The target is a methylated-DNA-[protein]-cysteine S-methyltransferase DNA binding domain-containing protein from Actinomycetota.

Target sequence: MTLTGSRLSAERSNVSDRSGLTSFEVDVAAVLDQLREGEVVTYGEVAAEAGHPGAARAVGSLLSRLPDAGFCWWRVVTATGRLAPDCEQEQAERLRAEGVEVVDGRVRGLSRYA

Starting antibody Fv, numbered sequentially along each chain: VH: QVQLQESGPGLVAPSQSLSITCTVSGFSLDDYDVNWVRQPPGKGLEWLGMIEEDGKTYYNSALKSRLSISKDNSKSQVFLKMNSLHTDDTARYYCAREIWGRFLYWGQGTTVTVSS VL: DIVLTQSPASLSASVGETVTITCRASGNLYEVLAWYQQKQGKSPQLLVYYTDFLDDGVPSRFSGSGSGTQYSLKINSLQPDDFGSYYCQHIDTTVTFGGGTKLEIK

The two are predicted to dock like this:
């Protein structure tokens, strides 16, 4: 099953517990845990809120390798609202279930912060 | 099928400008960042700059004053322009598709020789 | 700007040997570190991303590791097809490549 999955990926995806995360991953997780249903943020906003402005791609990389680690990854999009290319269908389904409008692989009508 | 293909002038004189076009297929420039990387003969890879899906550009700080990257999403083309060429700019020039720090797809590269 | 320093710059090894190539960073990479293989006359090919995830189709004899400022690519049991140049790469706002390691058959 996880022949191509790394030891780190399998370890983190197997549990909602976050033992073994790096300090950066912990900082990002703390930001993501503040999001509520229907809230959508950008990778850059997550990076900045985690204390690492300019690390948007590191956030993207983190989320792309740990989609099952209990992060609300589907609530994170690009600056133009574009969905993750490798999870586009699943992300759209989750966002729509939370009342977020998604059209042509892009989030619309975004309500951001409470 | 994802493809990138560079097209450039081949030979350019010093002090002139270089223009290279990257034509892409199999994906939309609305979805992916495209980067320019060069490799002088027998040397390593040197990143030149990128254009993000939203049109923002970033450049190698050492070359920034000479570089301009733009794109036309409707034509599936990305453009590199470099001014004030030196013989040290002789290299193979690549465009590559990037997502989340991964350069999975590269063009075959086009060789540019800067010589009088 | 982040600087990536690879070592060694060149390496001779025999088929069947295990080799390790290192990449040292001037600052924290947040584990966003990729490795590429480039055979002569060809474009670079992704091997490893985010420190230790192998790209699809990459043999399991390749493995990446590291954190912070220190990263490694290990190649177990070298095969003839493994000879070429290897580059580490990081991205944040800008992209940096390491200087390269040329792996030659002994």
């Amino acid at each position: 099953m996880t022949l191509t999955g790394s030891r780190l990926s399998a370890e983190r995806s197997n549990v909602s517990d976050r033992s073994g995360l790096t300090s950066f991953e912990v900082d990002v997780a703390a930001v993501l845990d503040q999001l509520r249903e229907g809230e959508v943020v950008t990778y850059g906003e997550v990076a900045a809120e985690a204390g690492h402005p300019g690390a948007a791609r590191a956030v993207g990389s983190l989320l792309s390798r740990l989609p099952d680690a209990g992060f609300c990854w589907w609530r994170v999009v690009t600056a133009t609202g574009r969905l993750a290319p490798d999870c586009e269908q699943e992300q759209a389904e989750r966002l729509r279930a939370e009342g977020v409008e998604v059209v042509d692989g892009r989030v619309r009508g975004l309500s951001r912060y409470a | 099928q994802v493809q990138l293909q560079e097209s450039g002038p081949g030979l350019v004189a010093p002090s002139q400008s270089l223009s290279i076009t990257c034509t892409v297929s199999g994906f939309s420039l609305d979805d992916y960042d495209v980067n320019w990387v060069r490799q002088p003969p027998g040397k390593g890879l040197e990143w030149l700059g990128m254009i993000e899906e939203d049109g923002k550009t970033y450049y190698n700080s050492a070359l920034k004053s000479r570089l301009s990257i733009s794109k036309d999403n409707s034509k599936s083309q990305v453009f590199l322009k470099m001014n004030s060429l030196h013989t040290d700019d002789t290299a193979r020039y690549y465009c590559a598709r990037e997502i989340w720090g991964r350069f999975l797809y590269w063009g075959q590269g086009t060789t540019v020789t800067v010589s009088s | 700007d982040i600087v990536l320093t690879q070592s060694p710059a060149s390496l001779s090894a025999s088929v069947g040997e295990t080799v390790t190539i290192t990449c040292r960073a001037s600052g924290n990479l947040y584990e966003v570190l990729a490795w590429y293989q480039q055979k002569q006359g060809k474009s670079p090919q992704l091997l490893v991303y985010y420190t230790d995830f192998l790209d699809d189709g990459v043999p399991s004899r390749f493995s990446g590791s590291g954190s912070g400022t220190q990263y490694s690519l290990k190649i177990n049991s070298l095969q003839p097809d493994d000879f070429g140049s290897y580059y580490c790469q990081h991205i944040d706002t800008t992209v940096t490549f390491g200087g390269g390691t040329k792996l030659e058959i002994k």

All structures and binding changes described here are computational predictions, not experimental observations.

The first design, VL F53L, is predicted to be neutral. In CDR-L2, the phenylalanine rests against target R65, and leucine does the same, suggesting that this contact needs no aromatic ring. The starting antibody remains the current lead.

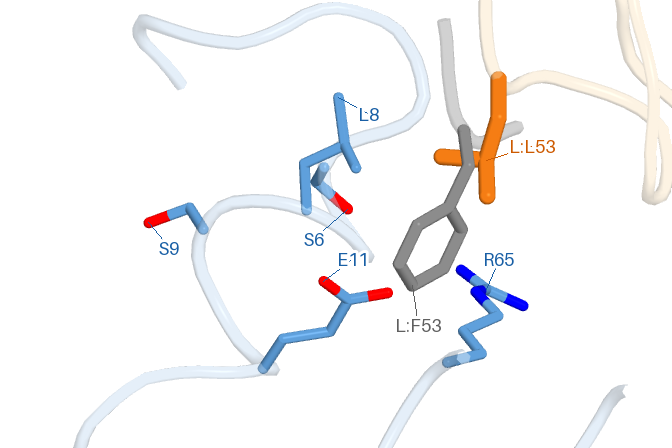
VL F53L, with the old side chain in gray, the new one in orange, and target residues including S6, L8 and R65 in blue. These views use one predicted model apiece and draw its polar contacts as dashes; only those that persist from model to model count as bonds in the text.

VH G101Q + VL D56E gives a predicted loss and is dropped. VH G101 in CDR-H3 only grazes target S61, while VL D56 in CDR-L2 has no stable target partner. The variant cannot be placed reliably on the target. Replacing glycine may crowd or stiffen the loop, but the contacts do not establish a cause.

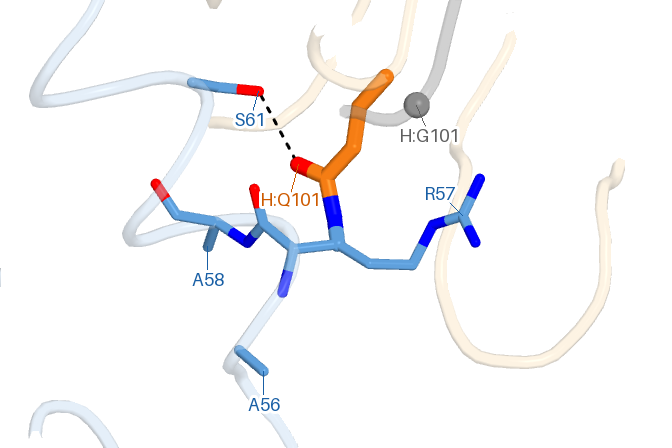
VH G101Q beside target A56, R57, A58 and S61.

With VH W100F + VL D52S, computed binding goes down. In the current lead, which stays, VH W100 lies against target Y43, R57, G60 and S61, and VL D52 forms a salt bridge with target R65. The edits shrink the ring and remove the charge, but without a dependable model of the new complex, neither can be singled out.

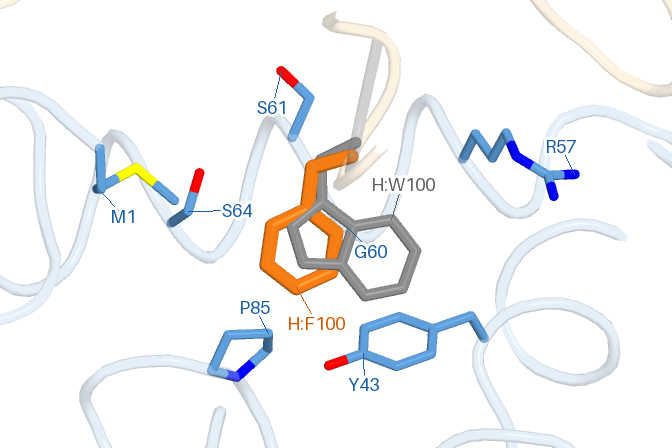
VH W100F with target residues including Y43, R57, G60 and S61.

VL Y50K is predicted to be deleterious and is not kept. This CDR-L2 tyrosine hydrogen-bonds to target E25 and sits against target S61, L62 and R65. How the variant binds is uncertain. Lysine could in principle pair with the glutamate, but losing the ring and bringing positive charge near the arginine probably costs more.

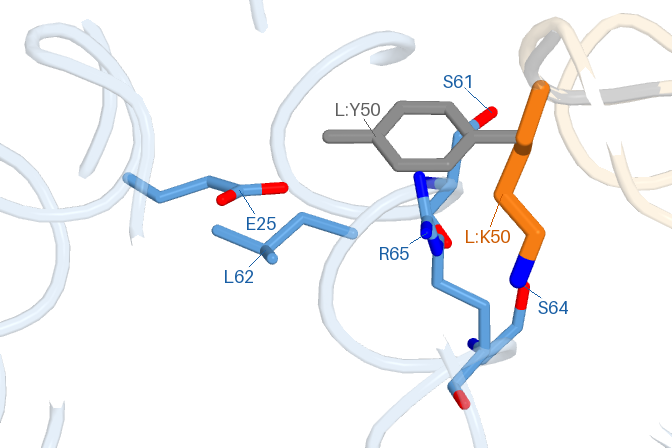
VL Y50K, laid onto the earlier design's pose, near target E25, S61, L62 and R65.

VH I99V + W100F brings a predicted gain and becomes the current lead. In CDR-H3, V99 meets target P85, whereas isoleucine had no lasting contact. VH F100 retains the packing against target Y43, G60 and S61 and the backbone hydrogen bond to S61, while trading target R57 for P85. The smaller pair may seat the loop better, though the credit cannot be divided.

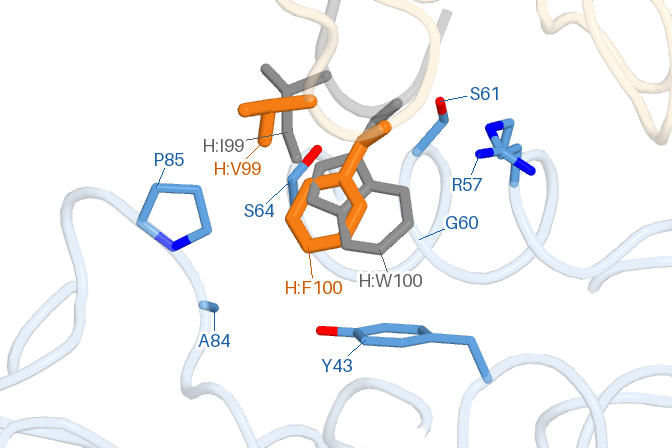
VH I99V + W100F with target residues including Y43, G60, S61 and P85.

VL V32Y + I91A + T93V is predicted to be strongly damaging, so the current lead stands. Before the edits, VL V32 in CDR-L1 touches target A58 and S61. In CDR-L3, VL I91 leans on target R57, and VL T93 hydrogen-bonds to the backbone of target G54. No trustworthy arrangement emerges for the variant, leaving the loss unexplained.

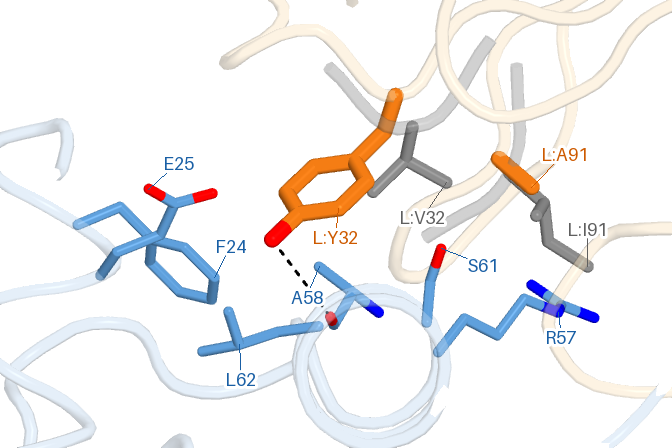
VL V32Y + I91A with target residues including F24, E25, R57 and A58.

VL V32Y + I91A + D92F is computed to be favorable and becomes the current lead. VL Y32 keeps valine's partners, reaches target F24, and hydrogen-bonds to target E25 and the A58 backbone. Where aspartate only skimmed the surface, VL F92 covers target F24, A55 and A58, and its backbone hydrogen-bonds to target R57. VL A91 largely lets go of that arginine.

The antibody also shifts. CDR-L2 picks up target S6 and R7 and a hydrogen bond to target R65, while target R57 loses its salt bridges with VH D33 and E52 and its contact with VH M50. Burying the nonpolar patch around target F24 plausibly compensates. However, this design differs from the previous one at both VL 92 and 93, so D92F is not isolated.

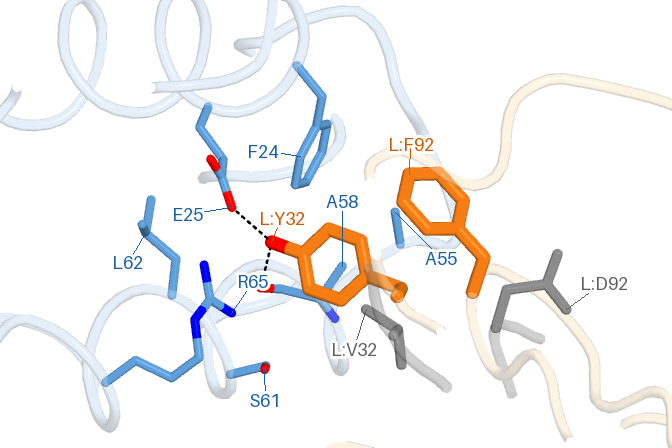
VL V32Y + D92F with target residues including F24, E25, A55 and A58.

For VH F100R + VL D56G + VL V95A, the result is a predicted loss. VH R100 gains a salt bridge with target D86 and a hydrogen bond to the target G60 backbone, but gives up target Y43. Both VL positions had only marginal contacts, though the backbone bond between VL L54 and target S6 also disappears. The new polar contacts may not repay the lost aromatic packing. None of these edits is kept.

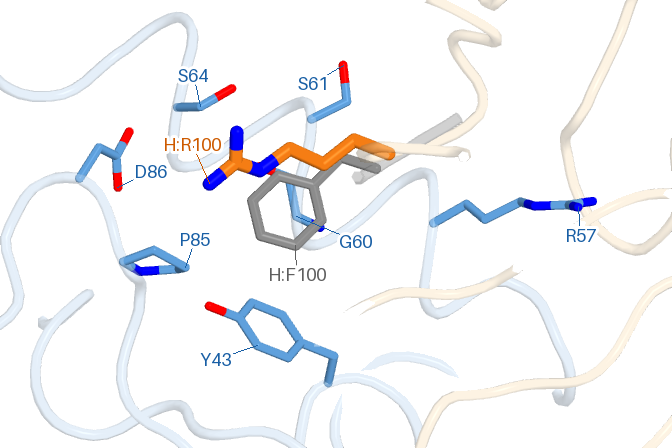
VH F100R with target residues including Y43, G60, S64 and D86.

VH Y32F + VL Y49R is computed to be unfavorable and is set aside. VH F32 in CDR-H1 settles against target P85, which tyrosine only brushed. In the framework, VL R49 loses the tyrosine's contacts with target T4 and G5. VL L54 also releases target S6, and VH F100 swaps target S61 for R57, so several changes could contribute.

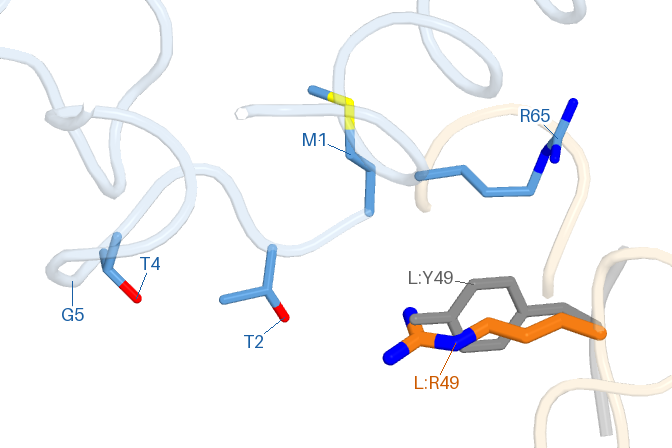
VL Y49R with target M1, T2, T4, G5 and R65.

VL Y32V + D52S is predicted to be tolerated, with no gain to displace the current lead. VL V32 holds only target A58, losing the tyrosine's hydrogen bonds, and VL S52 gives up a salt bridge, by now with target R7. Meanwhile, VH M50 and E52 regain target R57, which may offset those losses.

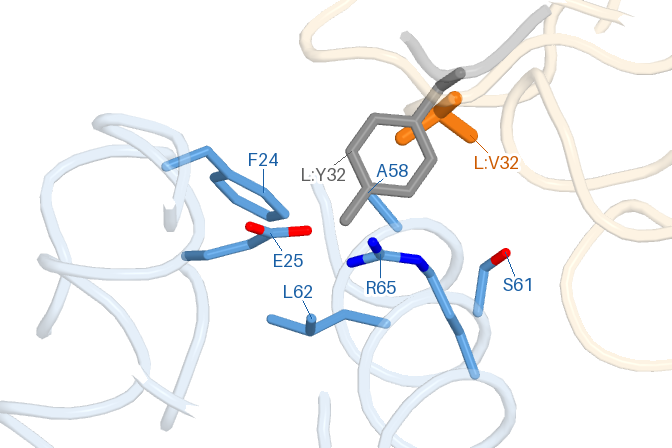
VL Y32V with target residues including F24, E25, A58 and S61.

VL D52S alone leaves computed binding about the same and is not carried forward. The salt bridge to target R7 goes, the antibody shifts, and VL F53 and L54 detach from target R7 and S6, while VL Y32 adds packing against target E25. This grip near the target's N-terminus therefore seems to contribute little.

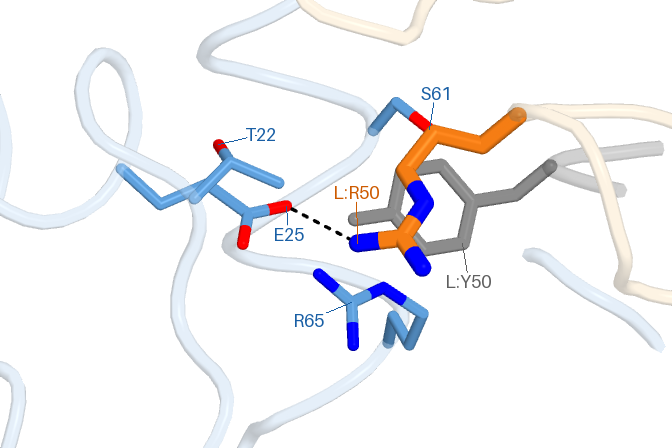
VL D52S and target R7.

VH Y32V + VL Y50R + VL F92P is predicted to be deleterious, leaving the current lead in place. VH 32 is peripheral with either side chain. VL R50 forms a salt bridge with target E25 but puts positive charge beside target R65, where tyrosine hydrogen-bonded to both. VL P92 keeps the backbone bond to target R57 but uncovers target F24, A55 and A58. Repulsion and lost packing are both plausible causes, the former echoing VL Y50K.

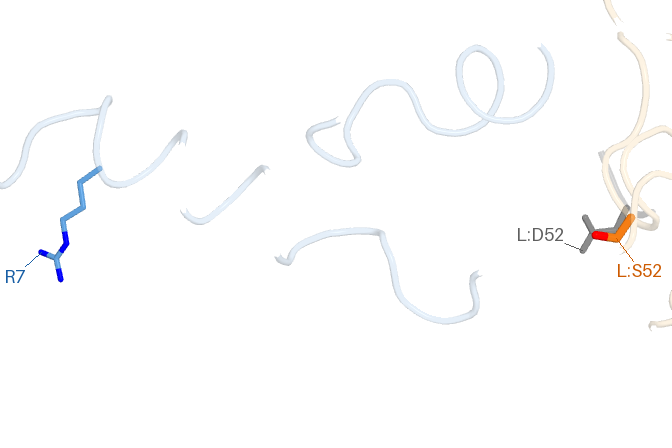
VL Y50R with target T22, E25, S61 and R65.

VL T93V is predicted to be beneficial and becomes the current lead. Valine resembles threonine in shape, with a methyl in place of the hydroxyl. It preserves the contact with target G54 and the backbone bond to target R57, and adds target A55. Neighboring VL F92 reaches target H52, although CDR-L2 loses target S6, R7 and its hydrogen bond to R65.

A better nonpolar fit is the likely reason. The same edit was part of a large predicted loss earlier, when the threonine hydrogen-bonded to target G54 and VL 92 was still aspartate, so its value may depend on its surroundings.

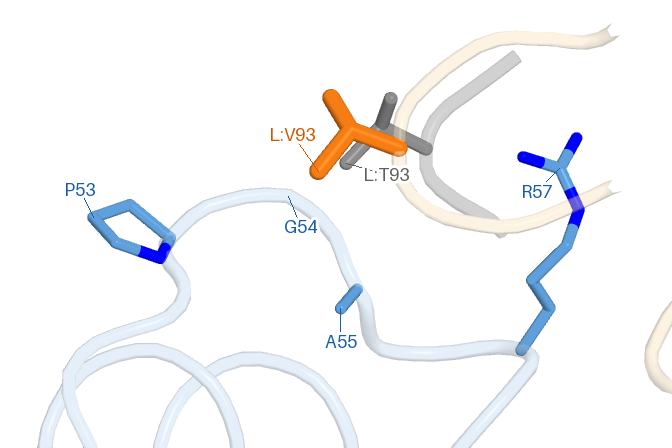
VL T93V with target P53, G54, A55 and R57.

Computed binding goes down sharply with VH E98W + VL F53D, and both edits are discarded. VH E98 in CDR-H3 forms a salt bridge with target R57, and VL F53 lies along target R65. The variant has no reliable placement. Exchanging the acid for a bulky, neutral ring could well be disruptive, but the VL edit may share the blame.

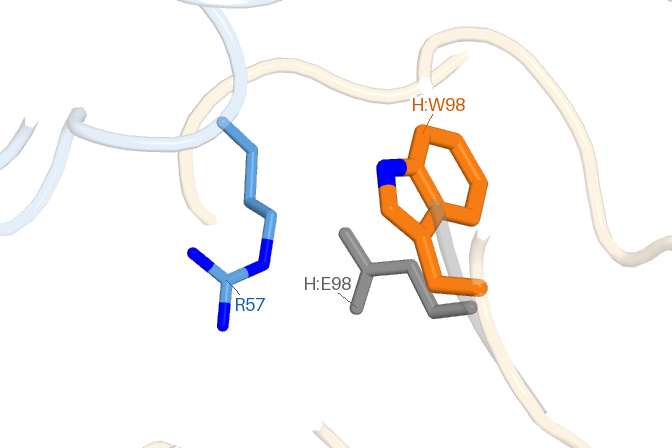
VH E98W and target R57.

VL Y30N + Y32V + F92N produces a large predicted loss. VL N30 keeps target F24 but loses T22, VL V32 retains only target A58, and VL N92 keeps only its backbone bond to target R57. The antibody shifts, and new contacts elsewhere, such as VH D30 with target R106, do not appear to compensate. Since VL Y32V was tolerated in another combination, the cost probably comes from the other edits or from removing these rings together.

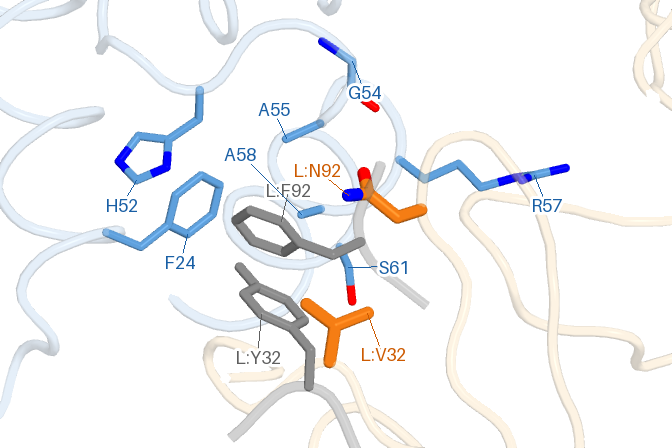
VL Y32V + F92N with target residues including F24, H52, A55 and A58.

The best design overall carries VH I99V + W100F and VL V32Y + I91A + D92F + T93V, a large predicted gain over the start.

Its sequence is: VH: QVQLQESGPGLVAPSQSLSITCTVSGFSLDDYDVNWVRQPPGKGLEWLGMIEEDGKTYYNSALKSRLSISKDNSKSQVFLKMNSLHTDDTARYYCAREVFGRFLYWGQGTTVTVSS VL: DIVLTQSPASLSASVGETVTITCRASGNLYEYLAWYQQKQGKSPQLLVYYTDFLDDGVPSRFSGSGSGTQYSLKINSLQPDDFGSYYCQHAFVTVTFGGGTKLEIK

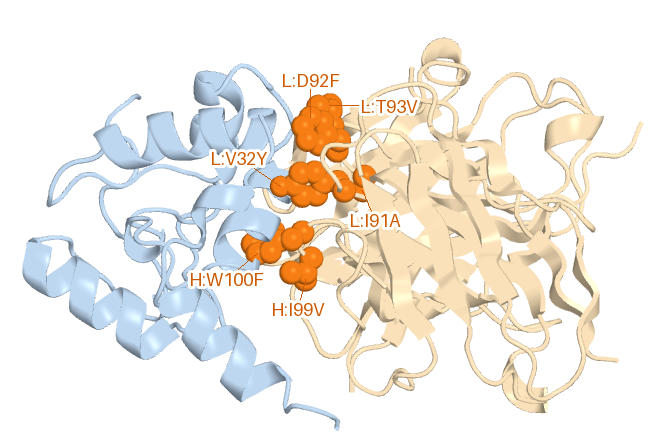
The whole final complex, with the target in pale blue, the binder in pale orange, and side chains that differ from the start as orange spheres.

The predictions favor a binder that covers the target's F24, H52, A55 and A58 surface with aromatic and nonpolar side chains: phenylalanine at VL 92, valine at VL 93, and tyrosines at VL 30 and 32, although the latter appears replaceable. They also favor phenylalanine at VH 100 against target Y43, G60 and S61, together with valine at VH 99.

Around that packing, the modelled interface pairs acids with arginines: VH E98 with target R57, and VH D31, never edited here, with target R82 and R106. Tyrosine suits VL 50, between the opposite charges of target E25 and R65. Leucine at VL 53 and serine at VL 52 make little computed difference where each is tried alone.

The predictions argue against positive charge at VL 50 and, less directly because the edits came in groups, against arginine at VH 100, a bulky replacement for VH E98, and stripping the rings from CDR-L1 and CDR-L3 together.